# Designing a minibinder for a surface-adhesin protein E-like domain

The binder covers an exposed strand and neighbouring loops on its target, a surface-adhesin protein E-like domain-containing protein from Burkholderiaceae. This surface mixes backbone hydrogen-bonding groups with nonpolar and charged side chains.

Target sequence: MSTEASTSRRPTRALLPRSAQPLLTCLTGLMLAVAAPVAHAATWTPVGSVPNTWTESVDTSSIVREGAIRRAWVQIRYDRPTAVAHGVAPASLLKQRVAFNCTKHQASLMTRLSYDAQGQLIDRVDMMPTVGAGKFFDVDPDTEWDNALTAVCAH

Starting minibinder, 87 residues: DDDEEVLFAMIVTFADGDKLKFEAIFDRDDDIGRTRVEIESDKKRLRGSLEYDEDRRQHVVKVFDADSDDDKPVKEIDLPGVPPDDD

Predicted complex (target, then binder):
């Protein structure tokens, strides 16, 4: 049976997801787990785009202030798989955790996750910020970094 | 320790589980940039280099298969915000 025929209709009932579906076997233990804290949902706010190329968004609910620095998650979704200058495998979605110095107009990359068109992780880069000027870079105007910095620092 | 400034330190984890730990350092006593690269792979010998791409005005970490004569890197990682040294 050809599976290409329709992918939107998988019989997912059984997989209702949740995956770890405690499998029904967690009947009573689940009552305790029900007291789980309310998860904070992401709030992706568009901050810039280039037509037919990419759209950039900031998760404004992720913004955390640490002194003069604000940290936030930023994502870029590409219209086509794009070699994002950091690997040979092209990416369709880039998610980055960035520290912004709003006073100096600087940014520092903390984490970058790259995903392909099928949603599979291509690689993960973890920067280990050091104390010192070398861990932040000046953000040029009218760049995707500037779009994110402006939005994050307005909060 | 105070005569070196670490510009970047990063860990790259690839989909196949290979890891690269990289430090780019500016040595103030010698006024030059240097790199330290540790590569953790169960299956391959890897080596890395820090290069400056004049056309892109940007440093790039390139990772090579040490056992291959092929000059094509298996990974490239751009380092935004790291300025070139004065000639």
């Amino acid at each position: 049976m050809s599976t290409e025929a329709s992918t939107s209709r998988r019989p997912t009932r059984a997989l209702l997801p949740r995956s770890a579906q405690p499998l029904l076997t967690c009947l009573t233990g689940l009552m305790l787990a029900v007291a789980a804290p309310v998860a904070h949902a992401a709030t992706w706010t568009p901050v810039g785009s280039v037509p037919n190329t990419w759209t950039e968004s900031v998760d404004t609910s992720s913004i955390v202030r640490e002194g003069a620095i604000r940290r936030a998650w930023v994502q870029i979704r590409y219209d086509r798989p794009t070699a994002v200058a950091h690997g040979v495998a092209p990416a369709s979605l880039l998610k980055q955790r960035v520290a912004f110095n709003c006073t100096k107009h600087q940014a520092s990359l903390m984490t970058r996750l790259s995903y392909d068109a099928q949603g599979q992780l291509i690689d993960r880069v973890d920067m280990m910020p050091t104390v010192g000027a070398g861990k932040f870079f000046d953000v040029d105007p009218d760049t995707e970094w500037d779009n994110a910095l402006t939005a994050v620092c307005a909060h | 320790d105070d005569d070196e400034e670490v510009l970047f330190a990063m860990i790259v984890t690839f989909a196949d589980g290979d890891k690269l730990k990289f430090e780019a350092i500016f040595d103030r006593d010698d006024d030059i940039g240097r790199t330290r690269v540790e590569i953790e792979s169960d299956k391959k010998r890897l080596r890395g280099s820090l290069e400056y791409d004049e056309d892109r005005r940007q440093h790039v970490v390139k990772v090579f298969d040490a056992d291959s004569d092929d000059d094509k890197p298996v990974k490239e990682i751009d380092l935004p915000g790291v300025p070139p040294d004065d000639d």

The binder's first strand pairs with the target backbone from Ile122 to Met128. Every swap is made in the binder, and each mutant is built on and compared with the current lead, the best design so far. All structures and outcomes are computed predictions, not measurements.

## Mutant 1

Is predicted binding gained or reduced with I11N/I77Q?

Prediction: Reduced. Binder Ile11 pairs its backbone with target Asp126 and rests against target Met128, while binder Ile77 grazes target Ala85, His86 and Arg112. The mutant cannot be placed reliably. Polar amides may suit these sites poorly, though their effects cannot be separated.

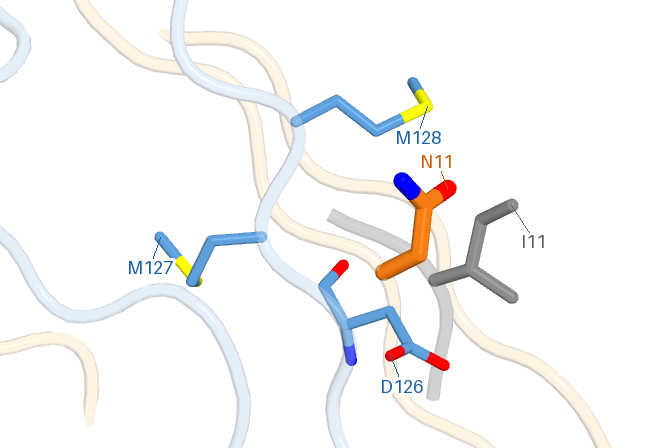
I11N beside target Asp126, Met127 and Met128, with the old side chain gray, the new one orange and target residues blue. The close-ups each come from a single predicted structure, whose polar contacts are dashed; the text follows the consensus of the predictions, so the two can differ.

## Mutant 2

Is I11K/D27L expected to bind more strongly than the current lead?

Prediction: No, weaker. No dependable complex emerges. Binder Asp27 has no lasting target contact to lose, so suspicion falls on the charged lysine replacing Ile11 beside target Met128.

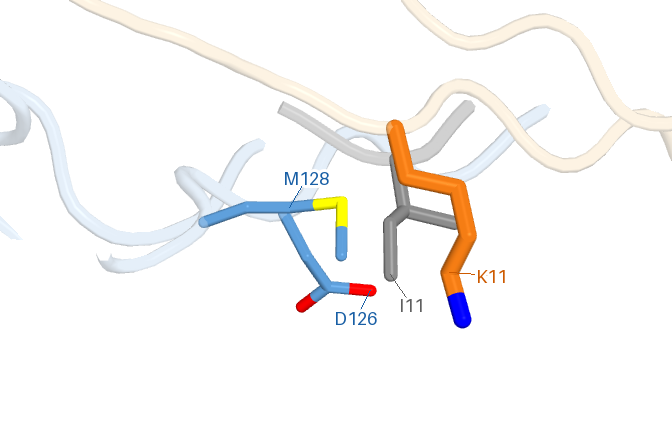
I11K with target Asp126 and Met128.

## Mutant 3

With A15V/I77S, would the modelled complex be more or less stable?

Prediction: Less stable. Binder Ala15, in a loop, shares a backbone hydrogen bond with target Ile122. Valine might crowd it, or serine might remove useful bulk near target Ala85, but the mutant's placement is too uncertain to tell.

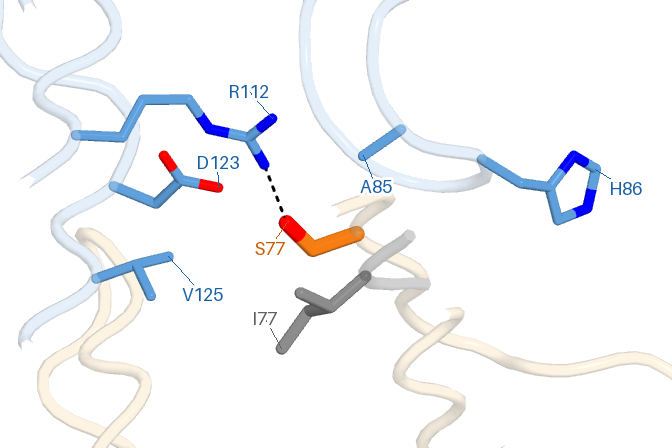
I77S near target Ala85, His86 and Arg112.

## Mutant 4

Is V12R predicted to improve on the current lead?

Prediction: No, a step backward. Binder Val12 lies against target Val125, and with arginine the binder finds no convincing fit. A long, charged side chain probably suits this nonpolar contact poorly.

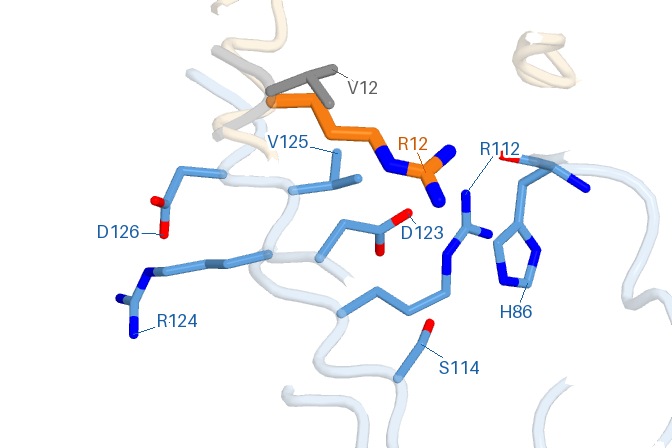
V12R among target His86, Arg112, Asp123 and Val125.

## Mutant 5

Should R57K/K75Y be considered a predicted gain-of-binding mutant?

Prediction: Yes, it gains greatly and becomes the current lead. Neither original residue holds a target contact, nor does the new Lys57. Tyr75, on the binder's sixth strand, meets target Ala85 and Val88 and hydrogen-bonds to target Asp123.

The binder shifts: its Phe14 reaches target Val88, its Pro73 backbone bonds to target His86, and its Asp78 leaves target Ala85. Tyrosine's nonpolar ring and polar hydroxyl plausibly explain the gain, though neither swap is tested alone.

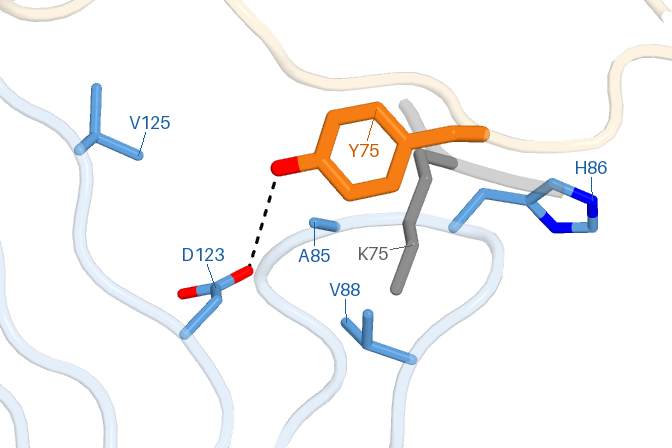
K75Y with target Ala85, Val88 and Asp123.

## Mutant 6

Is computed binding gained or reduced with I11L?

Prediction: Neither; it is about unchanged, and the lead keeps Ile11. Leucine preserves the backbone bond to target Asp126 but leaves target Met128, and binder Tyr75 loses its bond to target Asp123. Neither lost contact seems essential here.

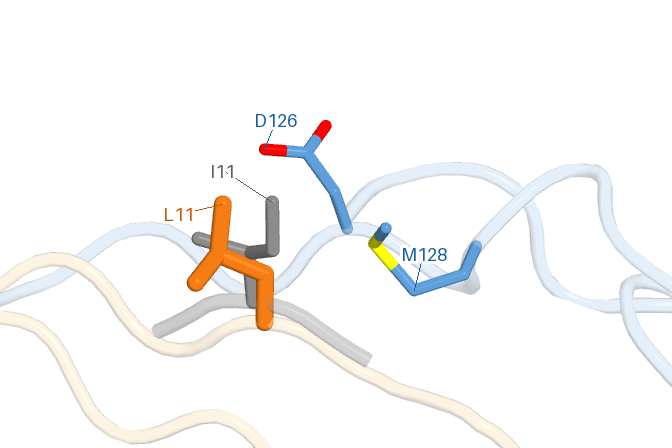
I11L beside target Asp126 and Met128.

## Mutant 7

Is M10K a stronger predicted binder than the current lead?

Prediction: No, far weaker. Binder Met10 lies across target Val125 and Met127, midway along the paired strands. The lysine mutant has no trustworthy binding arrangement, probably because burying a charge in this nonpolar patch is costly.

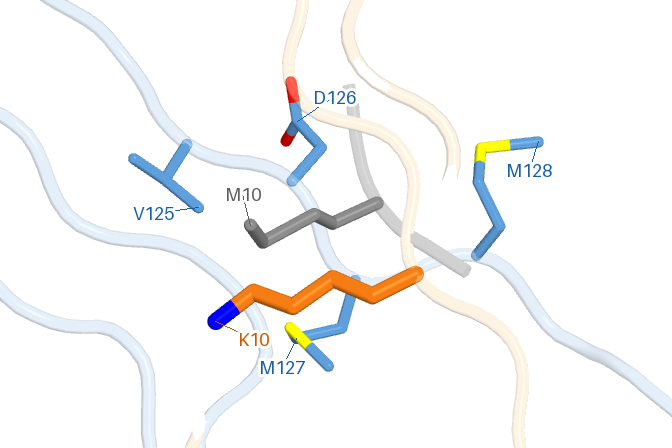
M10K alongside target Val125 through Met128.

## Mutant 8

If F14H went into the binder, would the modelled complex be more or less stable?

Prediction: Less stable. Binder Phe14 leans on target Val88, whereas histidine only brushes target Ile122 and Asp123. The binder moves, bringing its Lys72 against target His86 and its Glu76 against target Ala85, but that glutamate loses its backbone bond to target His86. The smaller, more polar ring likely covers the valine poorly.

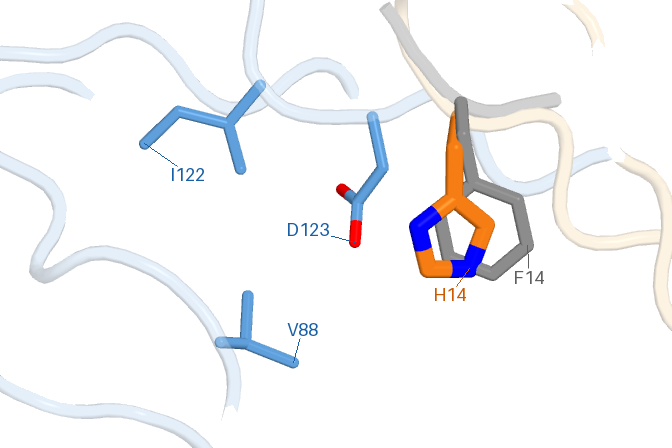
F14H with target Val88, Ile122 and Asp123.

## Mutant 9

Is A9M/Y75S predicted to be an improvement on the current lead?

Prediction: No, a large step backward. Binder Ala9 touches target Met128 and pairs with its backbone, while binder Tyr75 bridges target Ala85, Val88 and Asp123. The mutant's position is unresolved. Crowding by methionine, loss of the ring, or both could be responsible.

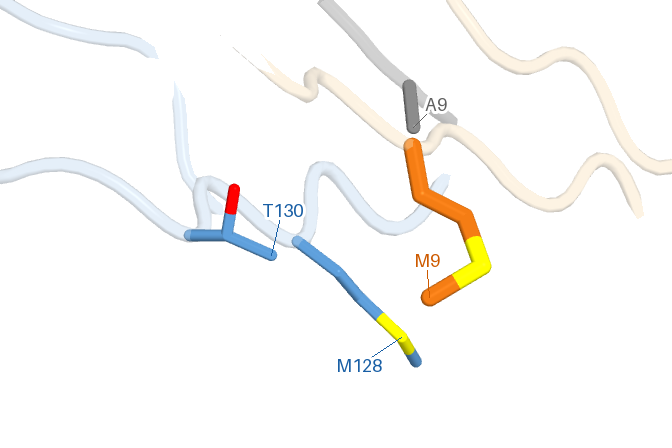
A9M near target Met128 and Thr130.

## Mutant 10

Should I32R count as a gain in predicted binding?

Prediction: Yes, a large one, making it the current lead. Neither residue at this binder loop position stays in touch with the target. The binder repositions and its Val82 meets target Phe137, but the contacts do not explain how arginine brings this about.

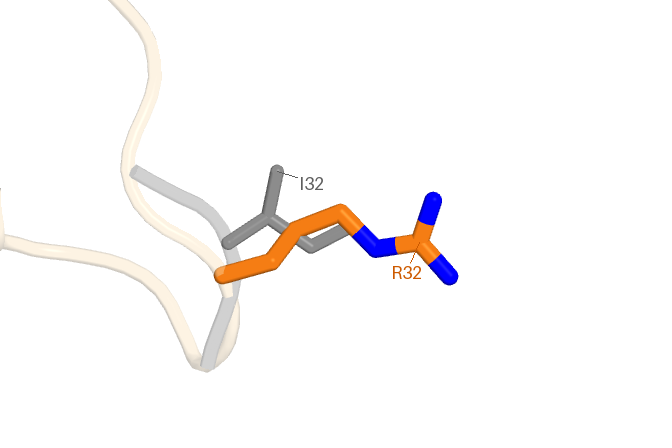
I32R, with no target residue near enough to draw.

## Mutant 11

Is expected binding gained or reduced with F8R/D42Y?

Prediction: Reduced. Like phenylalanine, binder Arg8 touches target Met127, and it also reaches target Lys135 and hydrogen-bonds to the target's Gly132 backbone. Binder loop position 42 remains outside the interface. However, the binder shifts: its Tyr75 and Ile77 leave target Ala85, and the tyrosine's bond to target Asp123 breaks. These losses may outweigh the local additions.

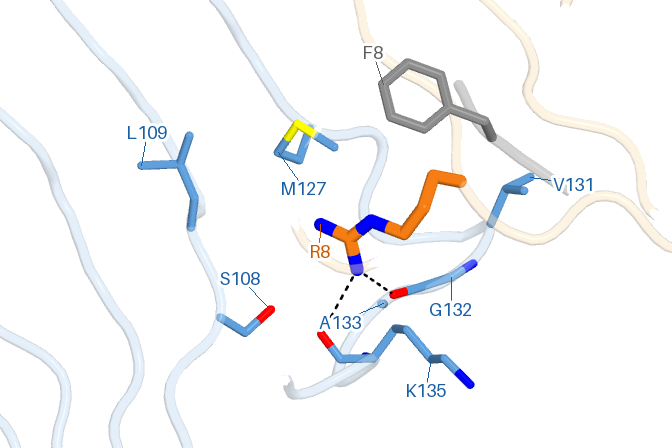
F8R among target Met127, Gly132 and Lys135.

## Mutant 12

Is E40R modelled as a stronger binder than the current lead?

Prediction: No, about equivalent, and it is not kept. This position on the binder's third strand makes no persistent target contact with either charge, which probably explains the indifference.

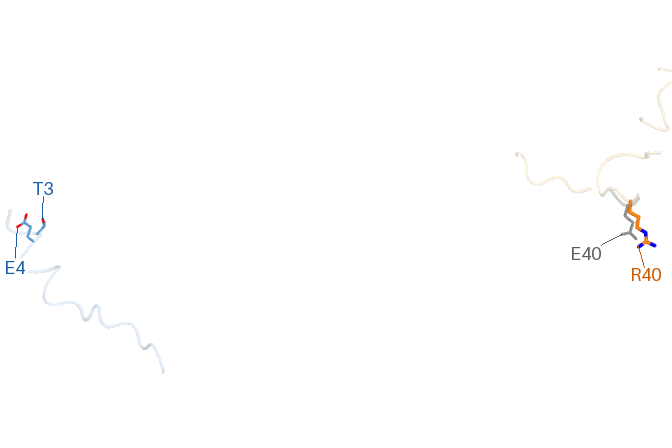
E40R with target Thr3 and Glu4.

## Mutant 13

With F8L/D78M, would the computed complex be more or less stable?

Prediction: More stable, so it becomes the current lead. Binder Leu8 keeps the nonpolar contact with target Met127, while binder Met78 gives up the aspartate's backbone hydrogen bond with target Arg112. Target Met128 now rests against binder Lys21 instead of binder Ala9. These changes offer no clear explanation, and neither swap can claim the credit alone.

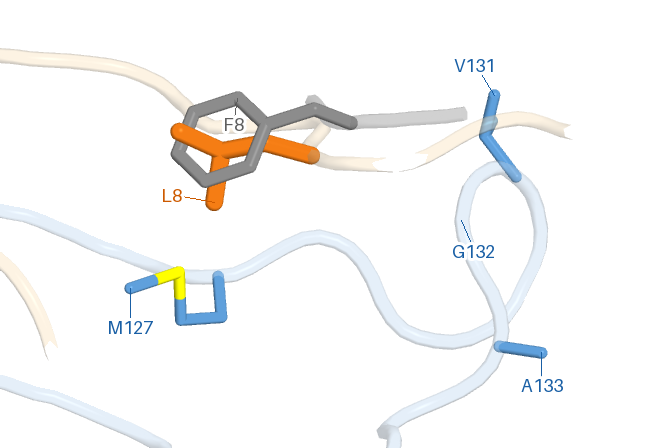
F8L near target Met127, Val131 and Gly132.

## Mutant 14

Is I11H/K21W predicted to improve on the current lead?

Prediction: No, it falls far behind. Ile11 and Lys21, on the binder's first and second strands, both touch target Met128. No credible complex is found for the mutant, perhaps because polar histidine and bulky tryptophan fit badly around that methionine.

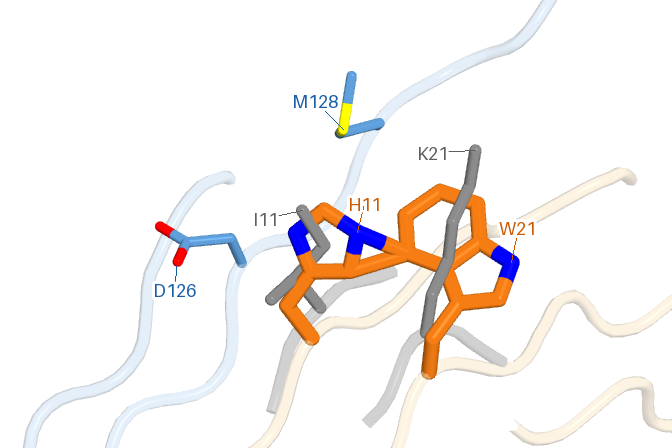
I11H/K21W beside target Asp126 and Met128.

## Mutant 15

Should L8K/V82I be expected to gain binding?

Prediction: No, it loses heavily. Binder Leu8 contacts target Met127, and binder Val82 contacts target Lys135 and Phe137. The mutant's own contacts cannot be assigned reliably. Positive charge at position 8 is the likelier culprit, echoing mutant 11, although isoleucine's extra bulk could contribute.

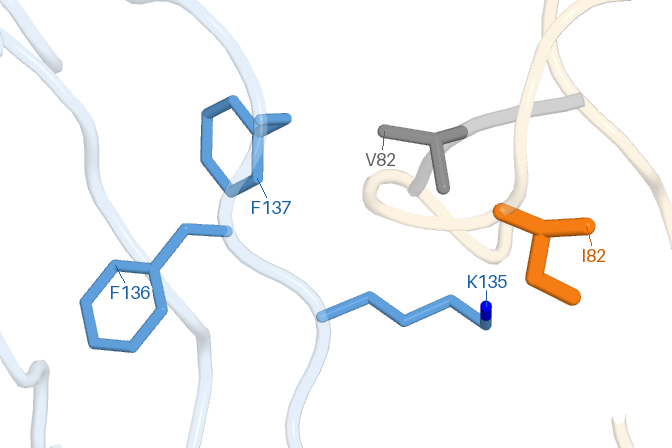
V82I with target Lys135, Phe136 and Phe137.

## Mutant 16

Is predicted binding gained or reduced with M10G/R28K?

Prediction: Reduced. Glycine removes the side chain covering target Val125 and Met127 and only skims that strand, while binder loop position 28 stays out of the interface. Binder Phe22 now reaches both uncovered residues, and binder Ile77 reaches the valine.

Meanwhile, binder Phe14 leaves target Val88, binder Lys21 leaves target Met128, and binder Lys57 loses a salt bridge that the lead makes with target Asp140. The neighbours seem to compensate only partly for the missing methionine.

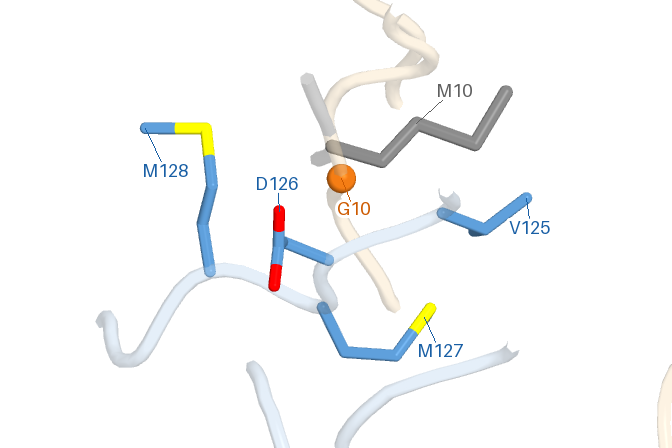
M10G alongside target Val125 through Met128.

## What this target wants from a binder

The best design is mutant 13, which carries F8L/I32R/R57K/K75Y/D78M and is predicted to bind far better than the start, in a confidently modelled complex.

Final sequence: DDDEEVLLAMIVTFADGDKLKFEAIFDRDDDRGRTRVEIESDKKRLRGSLEYDEDRKQHVVKVFDADSDDDKPVYEIMLPGVPPDDD

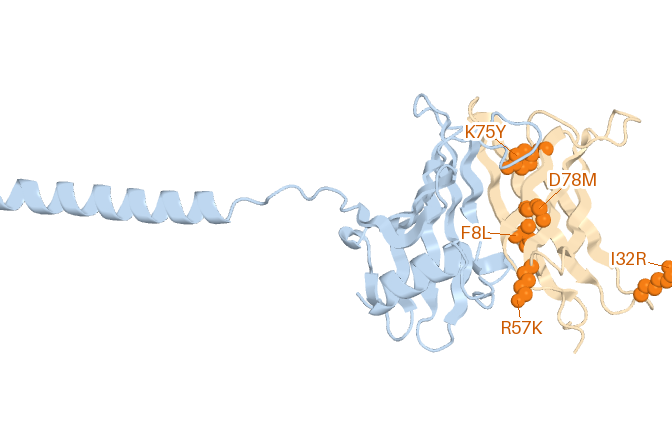
The final complex, with the target pale blue, the binder pale orange and side chains that differ from the start as orange spheres.

The predictions favor a binder strand whose residues 9, 11, 13 and adjoining 15 pair with the target backbone. They favor nonpolar side chains along it: binder Leu8, Met10 and Val12 over target Val125 and Met127, binder Phe14 against target Val88, and isoleucine or leucine at position 11.

In the favored design, binder Tyr75 links target Val88 and Asp123, and binder Ile77 meets target Ala85 and Arg112. Binder Pro80 and Val82 extend the coverage to target Phe137, while binder Glu5 and Lys57 form salt bridges with target Lys135 and Asp140, respectively. Binder Arg32 is favored despite lacking a lasting contact.

The predictions disfavor positive charge at binder positions 10 and 12 and histidine at 14. Less certainly, because the swaps come in pairs, they disfavor positive charge at 8, glycine at 10, polar residues at 11 and 77, and losing the ring at 75.